Substitutions in a minibinder against a Rieske domain protein

The target is a Rieske domain-containing protein from the Terrabacteria group.

Target sequence: MYMSVSRSTYRHRLSSEDVRKTRILITKDAWKLFPGPGERVALRIGARRFDAEIKSERCACVPPEHEHYHLICPALKGQSGFKNGALVVIAKDSDGGYRFVEERG

Starting binder sequence: MYYSDMSIKELIKKAEKIFKGKNKVAKKVIKKAKKKDNEEAKDLLTVLLAFHNDGYEESYPAILKNIKQ

Computed backbone of the complex, before any changes:
Amino acid sequence: MYMSVSRSTYRHRLSSEDVRKTRILITKDAWKLFPGPGERVALRIGARRFDAEIKSERCACVPPEHEHYHLICPALKGQSGFKNGALVVIAKDSDGGYRFVEERG
Amino acid sequence: MYYSDMSIKELIKKAEKIFKGKNKVAKKVIKKAKKKDNEEAKDLLTVLLAFHNDGYEESYPAILKNIKQ
């Protein structure tokens, strides 16, 4: 049963590439949660807010050509939840900004 | 263990224990999750618990506002 019931949150398991390049892949099903490429957004990590950017990257390695969107935020480097294999949530807040959290207790 | 690895029943029990008699908005989230009793319920509860763990109480209302989008 596939159902997309929360359009305010994006769940993503971080890859080694995400961590190495200090970015978060935004899969196609989540593009509508974010503004288009080139736009900047506020990203809250803990008690602090940071400037982040949506960027696209063209990929031609597998036809047909397609785009990958990424959330770029240098402040993610070194954050405890920003590691390979971590399950994270990016949640849109009522003020239009976003919150980064690791989904663990 | 990630919250997404827990059952809906486990998530409800955990959330009810944490928010017992507290925070009206969190109680509304839990009530809605119990009514839905499906993947939407799991989404609501996992986000609520993650926000609680990081101290994002001011963002609990957003959990309710954005579940329809």

All structures and binding outcomes here come from computed models of the complex, not from measurements.

The first mutant changes binder Tyr56 to Glu and Asn66 to Gln. Tyr56, in a loop, lies against target Arg44, Gly46, Arg99 and Val101 and hydrogen-bonds to the target backbone at Gly46 and Phe100. Asn66 grazes target Arg7 and Ser8. Is this a better binder?

Result: No, it is predicted to be far poorer, with no reliable bound pose. Losing the ring's many contacts is the likely cause.

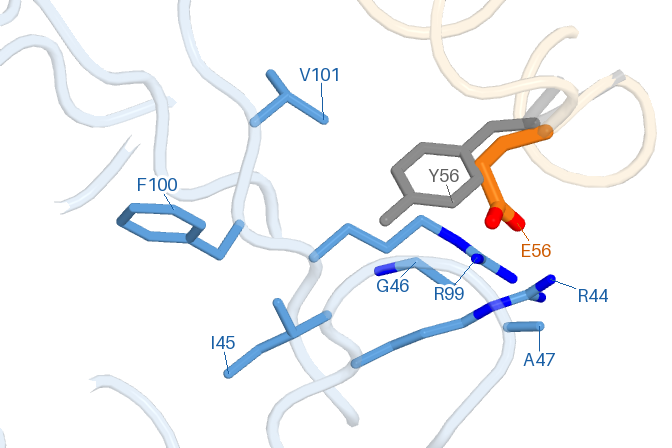
Tyr56 to Glu overlaid on the earlier pose near target Arg44 and Arg99, with the old side chain gray, the new orange and target residues blue. Dashes in these pictures mark polar contacts in a single prediction; the text follows the consensus of the predictions, so the two can differ.

In binder helix 3, Thr46 hydrogen-bonds to target Arg11 and touches target Glu103, while Val47 brushes target Thr9, Arg11 and Val89. Does the binder attach better with Thr46 to Tyr and Val47 to Thr?

Result: No, modelled attachment is much weaker and the placement uncertain. Tyrosine may be too large for the threonine's space.

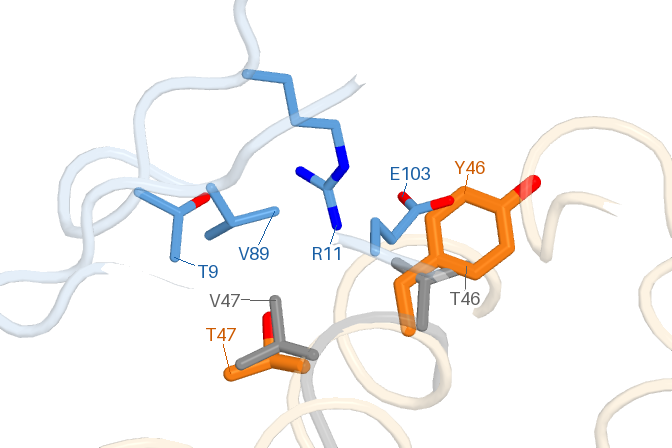
Thr46 to Tyr and Val47 to Thr overlaid on the earlier pose, near target Arg11 and Glu103.

Binder Ser4 hydrogen-bonds to target Glu103 through both backbone and side chain, and Ala62 just reaches target Lys92. Would Ser4 to His with Ala62 to Asn hurt binding?

Result: Yes, it is predicted to hurt. The new contacts are unresolved, but histidine may not reproduce serine's short reach.

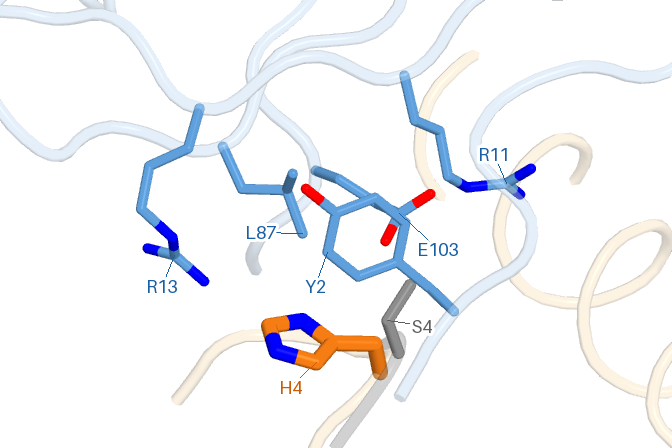
Ser4 to His near target Arg13 and Glu103.

Binder Asn53, in helix 3, hydrogen-bonds to the backbone of target Arg104, whereas Asn66 is peripheral. Does Asn53 to His with Asn66 to Ser help or harm?

Result: It harms predicted binding greatly, leaving no convincing pose. A disrupted bond to target Arg104 is one possible cause.

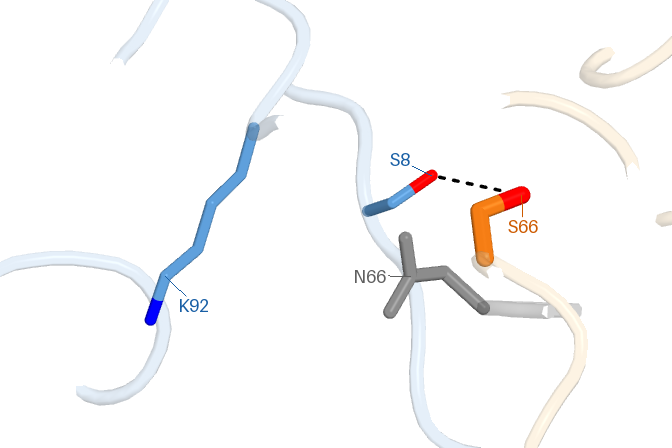
Asn66 to Ser near target Ser8 and Lys92.

Binder Glu40 has no steady partner, while Tyr56 lies against target Arg44 and Arg99. Does Glu40 to Trp with Tyr56 to Met make a better binder?

Result: No, a poorer one is predicted, without a settled pose. Methionine is hydrophobic but lacks tyrosine's ring and hydroxyl, which may matter here.

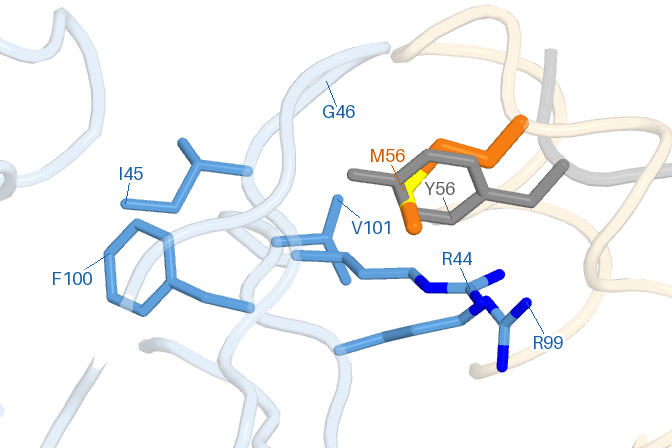
Tyr56 to Met near target Arg44, Arg99 and Phe100.

Along binder helix 3, Asp43 forms a salt bridge with target Arg11 and Asp54 touches target Val101. Does attachment improve after Asp43 to Tyr and Asp54 to Met?

Result: No, it is computed to be about as before, so the start remains the working design. Tyr43 lies against target Met3, Thr9 and Arg11, hydrogen-bonding to that threonine, and Met54 still touches target Val101. Binder Thr46 switches its hydrogen bond from target Arg11 to Glu103. The new contacts may simply offset the lost salt bridge.

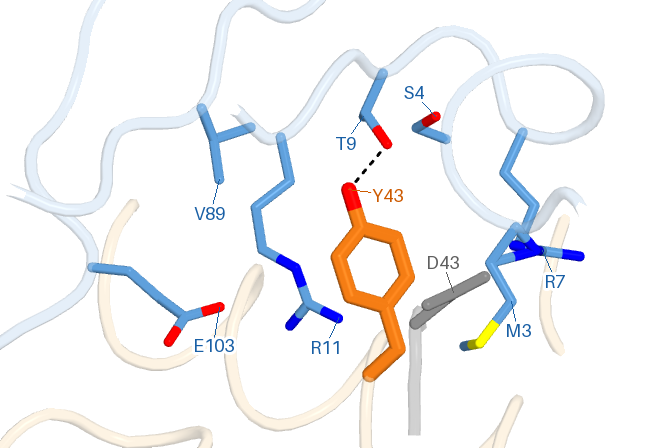
Asp43 to Tyr near target Met3, Thr9 and Arg11.

Binder Ser4, Thr46 and Ala50 all contact target Glu103, and Ala50 also meets target Val101. Would Ser4 to Ala, Thr46 to His and Ala50 to His hurt?

Result: Yes, the predicted loss is large, and the binder cannot be placed reliably. Removing a hydroxyl and adding two rings probably spoils the fit around target Glu103.

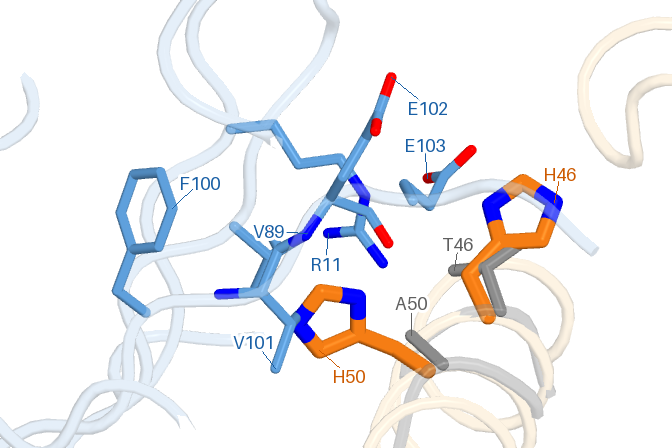
Ala50 to His and Thr46 to His overlaid on the earlier pose, near target Val101 and Glu103.

Binder Tyr56 bonds to the target backbone, while Ala62, in helix 4, skims target Lys92. Does Tyr56 to Asp with Ala62 to Asp help or harm?

Result: It harms modelled binding severely, and no clear pose emerges. Nearby positive charges apparently do not suffice to make these good sites for acids.

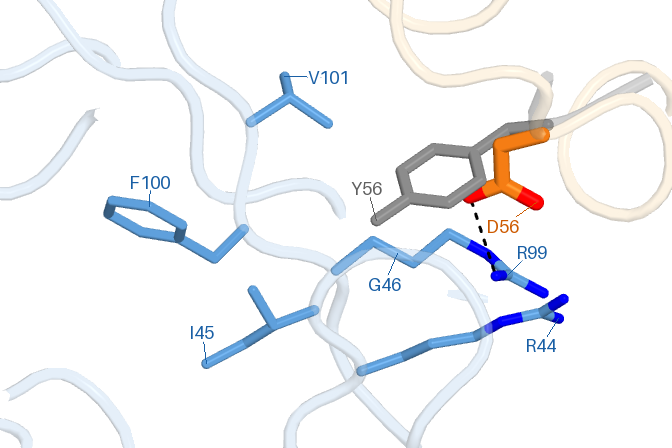
Tyr56 to Asp near target Arg44 and Arg99.

Binder Tyr3 pairs its backbone with target Glu103 and lies along target Arg104 and Gly105, the stretch that binder Asn53 also holds. Does the binder attach better with Tyr3 to Asn and Asn53 to Glu?

Result: No, it is expected to attach far less well, in an undetermined position. The ring is gone, and glutamate cannot donate a hydrogen bond as asparagine can, so either change could contribute.

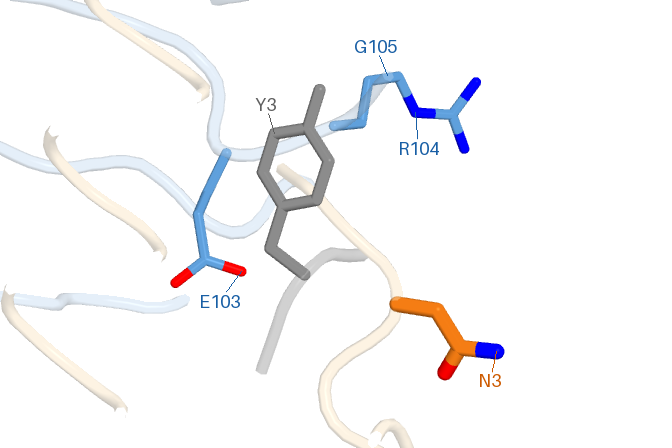
Tyr3 to Asn overlaid on the earlier pose, near target Glu103, Arg104 and Gly105.

Binder Tyr2 nestles among target Ala86, Leu87 and Glu102 through Arg104, hydrogen-bonding to Glu102 and the Leu87 backbone. Binder Ile67 grazes target Ser6. Would Tyr2 to Trp with Ile67 to Val hurt?

Result: Yes, weaker binding is predicted. The pose is doubtful, but tryptophan's larger ring, with no hydroxyl, probably cannot keep both bonds.

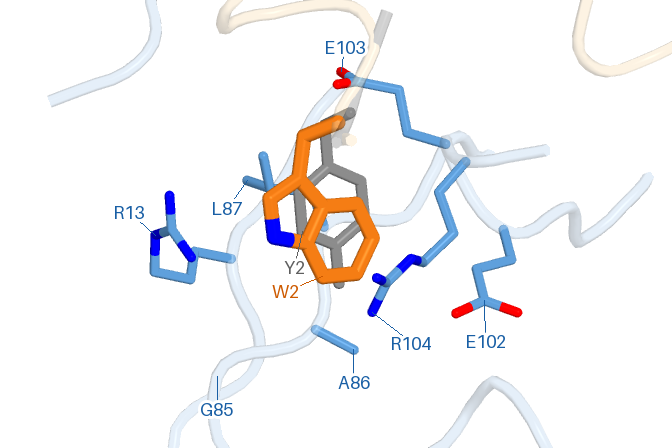
Tyr2 to Trp near target Leu87 and Glu102.

Binder Phe51 rests on target strand residues Ala91 and Val101, and Tyr56 covers the neighbouring patch. Does Phe51 to Ile with Tyr56 to Ser help or harm?

Result: It helps predicted binding, and this mutant becomes the working design. Ile51 makes no steady contact, but Ser56 hydrogen-bonds to target Arg99, which also gains a salt bridge from binder Asp54. Binder Tyr3 and Asn53 add contacts with target Gly105. A polar grip on the arginine may compensate for the lost aromatic packing.

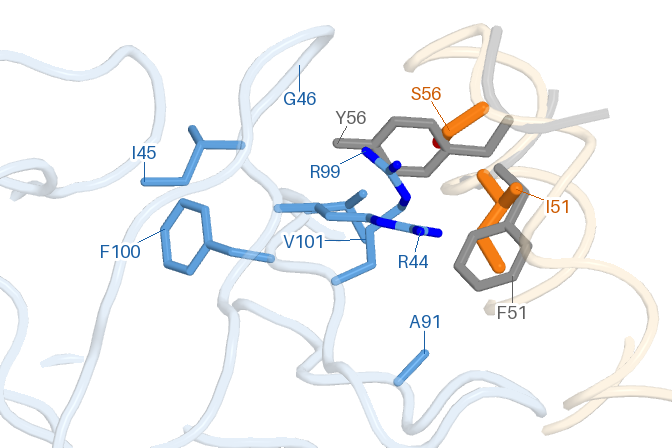
Tyr56 to Ser and Phe51 to Ile near target Ala91, Arg99 and Val101.

Binder Tyr3 now hydrogen-bonds to the backbone of target Gly105, and Ser56 to target Arg99. Does Tyr3 to Phe with Ser56 to Glu give a better binder?

Result: No, the model gives a much poorer one with no dependable pose. The missing tyrosine hydroxyl, the longer acidic side chain at 56, or both could be responsible.

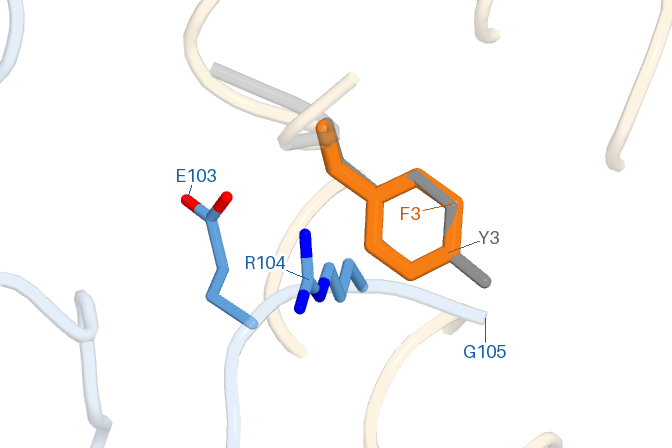
Tyr3 to Phe overlaid on the earlier pose, near target Arg104 and Gly105.

Binder Asp54 pairs with target Arg99, and the backbone of Ala62 hydrogen-bonds to target Ser8. Is attachment better after Asp54 to Leu and Ala62 to Tyr?

Result: No, it is predicted to be far worse, with the contacts unresolved. Leucine cannot keep the salt bridge, which may matter more now that the rings at 51 and 56 are absent. Tyr62 may also crowd the target.

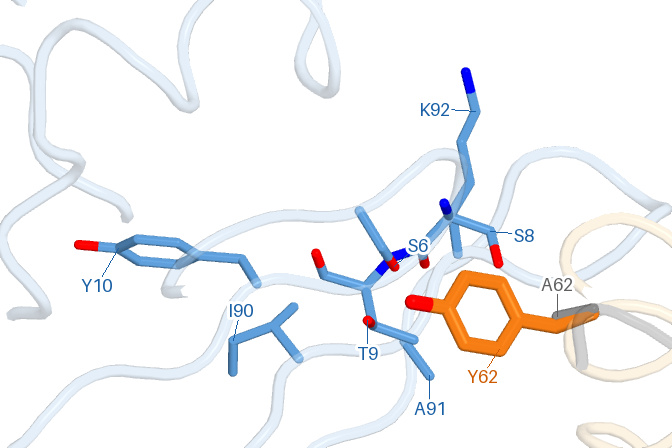
Ala62 to Tyr overlaid on the earlier pose, near target Ser8 and Lys92.

Binder Leu44 has no steady target contact, and Glu58, in helix 4, forms a salt bridge with target Arg99. Would Leu44 to Phe with Glu58 to Asp hurt?

Result: No, it is predicted to help a great deal, and both substitutions join the working design. The shorter Asp58 pairs with both target Arg44 and Arg99. Binder Glu40 gains a salt bridge to target Arg7 as Asn66 lets go of it, and Asp43 hydrogen-bonds to target Ser6 and Thr9. The added charge pairs may explain the gain. Phe44 makes no steady contact, so its role is unclear.

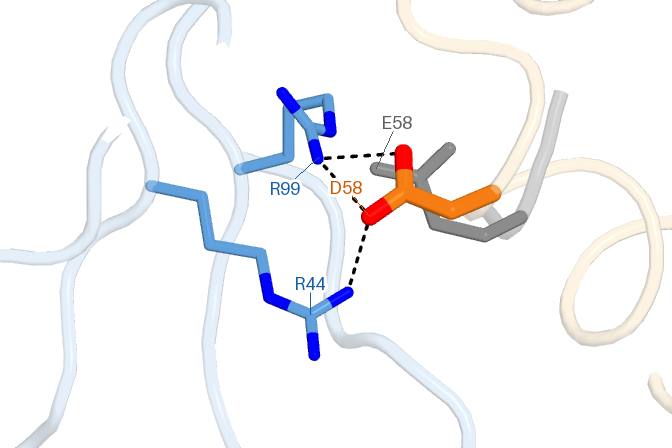
Glu58 to Asp near target Arg44 and Arg99.

Binder Ser4, Asn53 and Ser56 hydrogen-bond to target Glu103, Arg104 and Arg99, respectively. Do Ser4 to Arg, Asn53 to Glu and Ser56 to Asp help or harm?

Result: They harm computed binding badly, and the pose is uncertain. Each new charge looks complementary to its partner, but the geometry of the neutral hydrogen bonds may count for more.

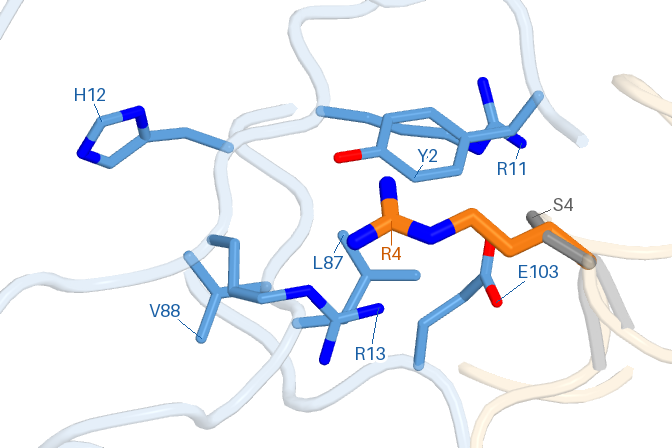
Ser4 to Arg overlaid on the earlier pose, near target Arg11, Arg13 and Glu103.

Binder Asp54 and Ser56 both hold target Arg99. Is the mutant with Asp54 to Ala and Ser56 to Tyr a better binder?

Result: No, it is predicted to be far poorer. Tyr56 hydrogen-bonds to the target backbone at Arg44, Gly46 and Phe100, and Ala54 touches target Val101. However, the salt bridges from binder positions 40 and 54 disappear, as do the bonds from Asp43 to target Ser6 and Thr9. These losses seem to outweigh the ring's contribution.

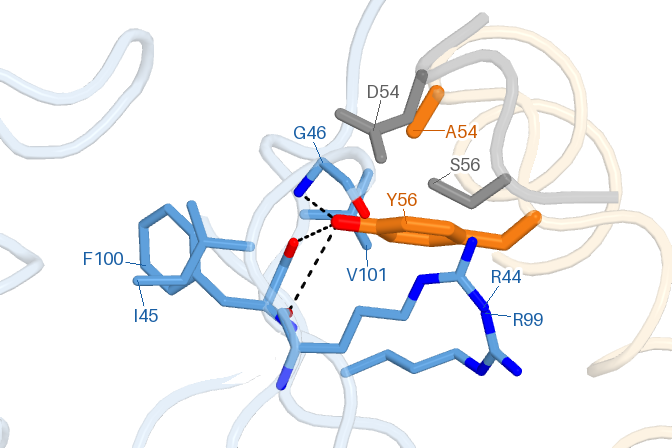
Ser56 to Tyr and Asp54 to Ala near target Arg44, Arg99 and Val101.

Binder Met1 only brushes target Arg104, and binder Lys42 scarcely reaches the target's own Met1. Would Met1 to Trp with Lys42 to Gln hurt?

Result: Yes, predicted binding falls sharply, with no trustworthy pose. Such faint contacts do not explain the drop.

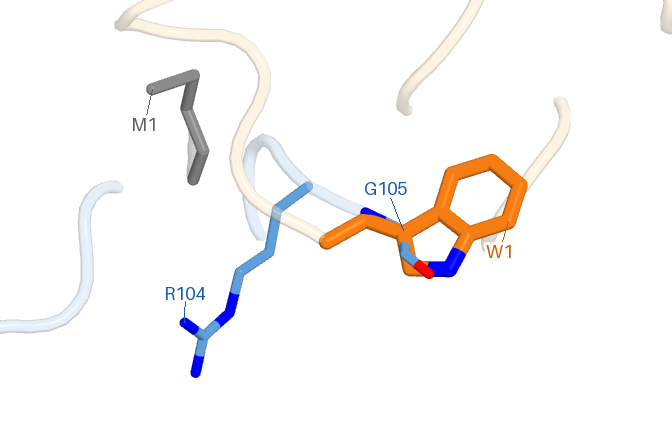
Binder Met1 to Trp overlaid on the earlier pose, near target Arg104 and Gly105.

Binder Ile51 lacks a steady partner, while Asp54 and Ser56 engage target Arg99. Does the binder attach better with Ile51 to Phe, Asp54 to Ala and Ser56 to Tyr?

Result: Yes, better attachment is predicted, and all three are carried forward. Phe51 covers target Ala91, Arg99 and Val101, Ala54 touches that valine, and Tyr56 bonds to the target backbone. Only Phe51 separates this mutant from the far poorer one with Ala54 and Tyr56, so it makes the difference in this setting, probably by completing the packing across the target's strands.

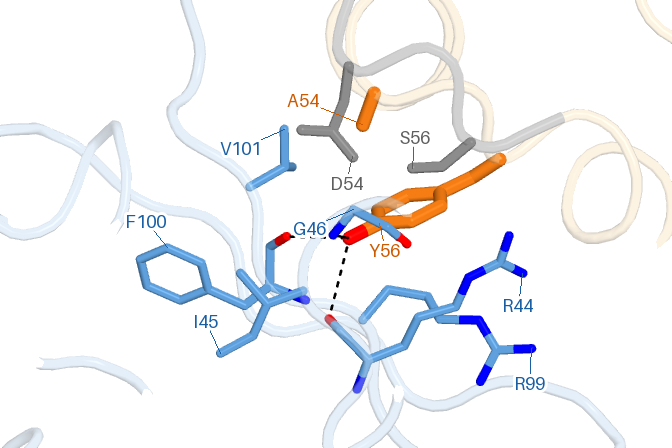
Ser56 to Tyr and Asp54 to Ala near target Gly46, Arg99 and Phe100.

Binder Tyr2, Tyr3 and Thr46 all lie against target Glu103, and Thr46 hydrogen-bonds to it and to target Arg11. Do Tyr2 to Ser, Tyr3 to Leu and Thr46 to Ile help or harm?

Result: They harm modelled binding heavily, leaving no credible pose. Losing both rings and the threonine hydroxyl likely loosens the hold on this target loop.

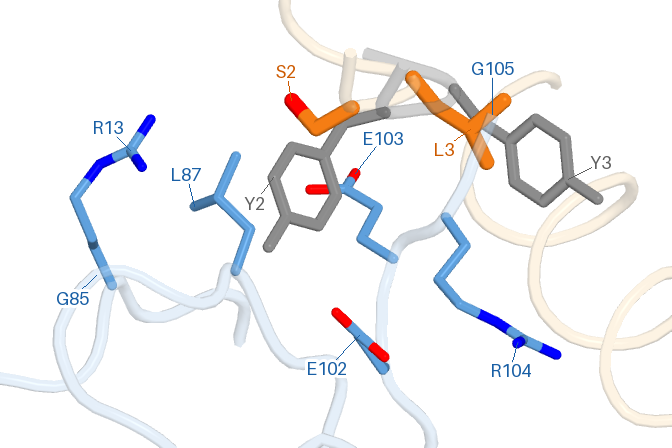
Tyr2 to Ser and Tyr3 to Leu near target Leu87, Glu102 and Glu103.

The best design overall differs from the start by Leu44 to Phe, Asp54 to Ala and Glu58 to Asp. It is predicted to bind far better, with a confidently modelled interface.

Final binder sequence: MYYSDMSIKELIKKAEKIFKGKNKVAKKVIKKAKKKDNEEAKDFLTVLLAFHNAGYEDSYPAILKNIKQ

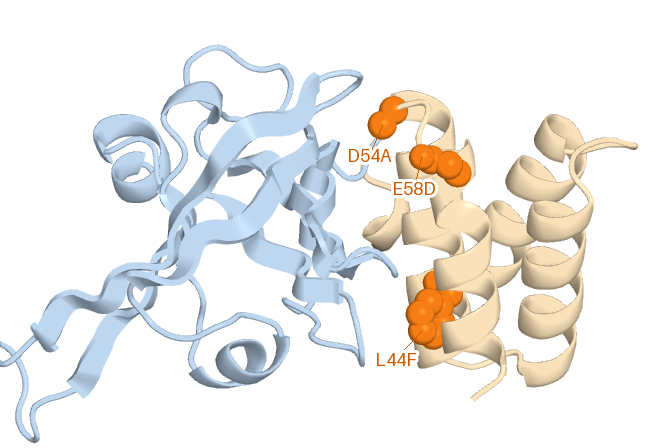
The whole final complex, with the target pale blue, the binder pale orange and side chains that differ from the start as orange spheres.

The predictions favor a binder that holds the target's Glu102 to Gly105 stretch with Tyr2 and Tyr3, supported by compact, neutral hydrogen-bonding residues at 4, 46 and 53 and a small Ala50. Over target Ala91, Arg99 and Val101, they favor Phe51 with Tyr56 and Ala54, although Ile51 with Asp54 and Ser56 offers a more polar, lower-ranked alternative. Binder Asp58 and Glu40 suit target Arg44 and Arg7, and binder Ser59 hydrogen-bonds to target Asp93 and Arg99.

Because the substitutions come in groups, most single-position lessons are tentative. Still, the predictions argue against acids at binder positions 53 and 56, bulky side chains at 4, 46 and 50, replacing Tyr2 or Tyr3, and using Ala54 and Tyr56 without Phe51 beside them.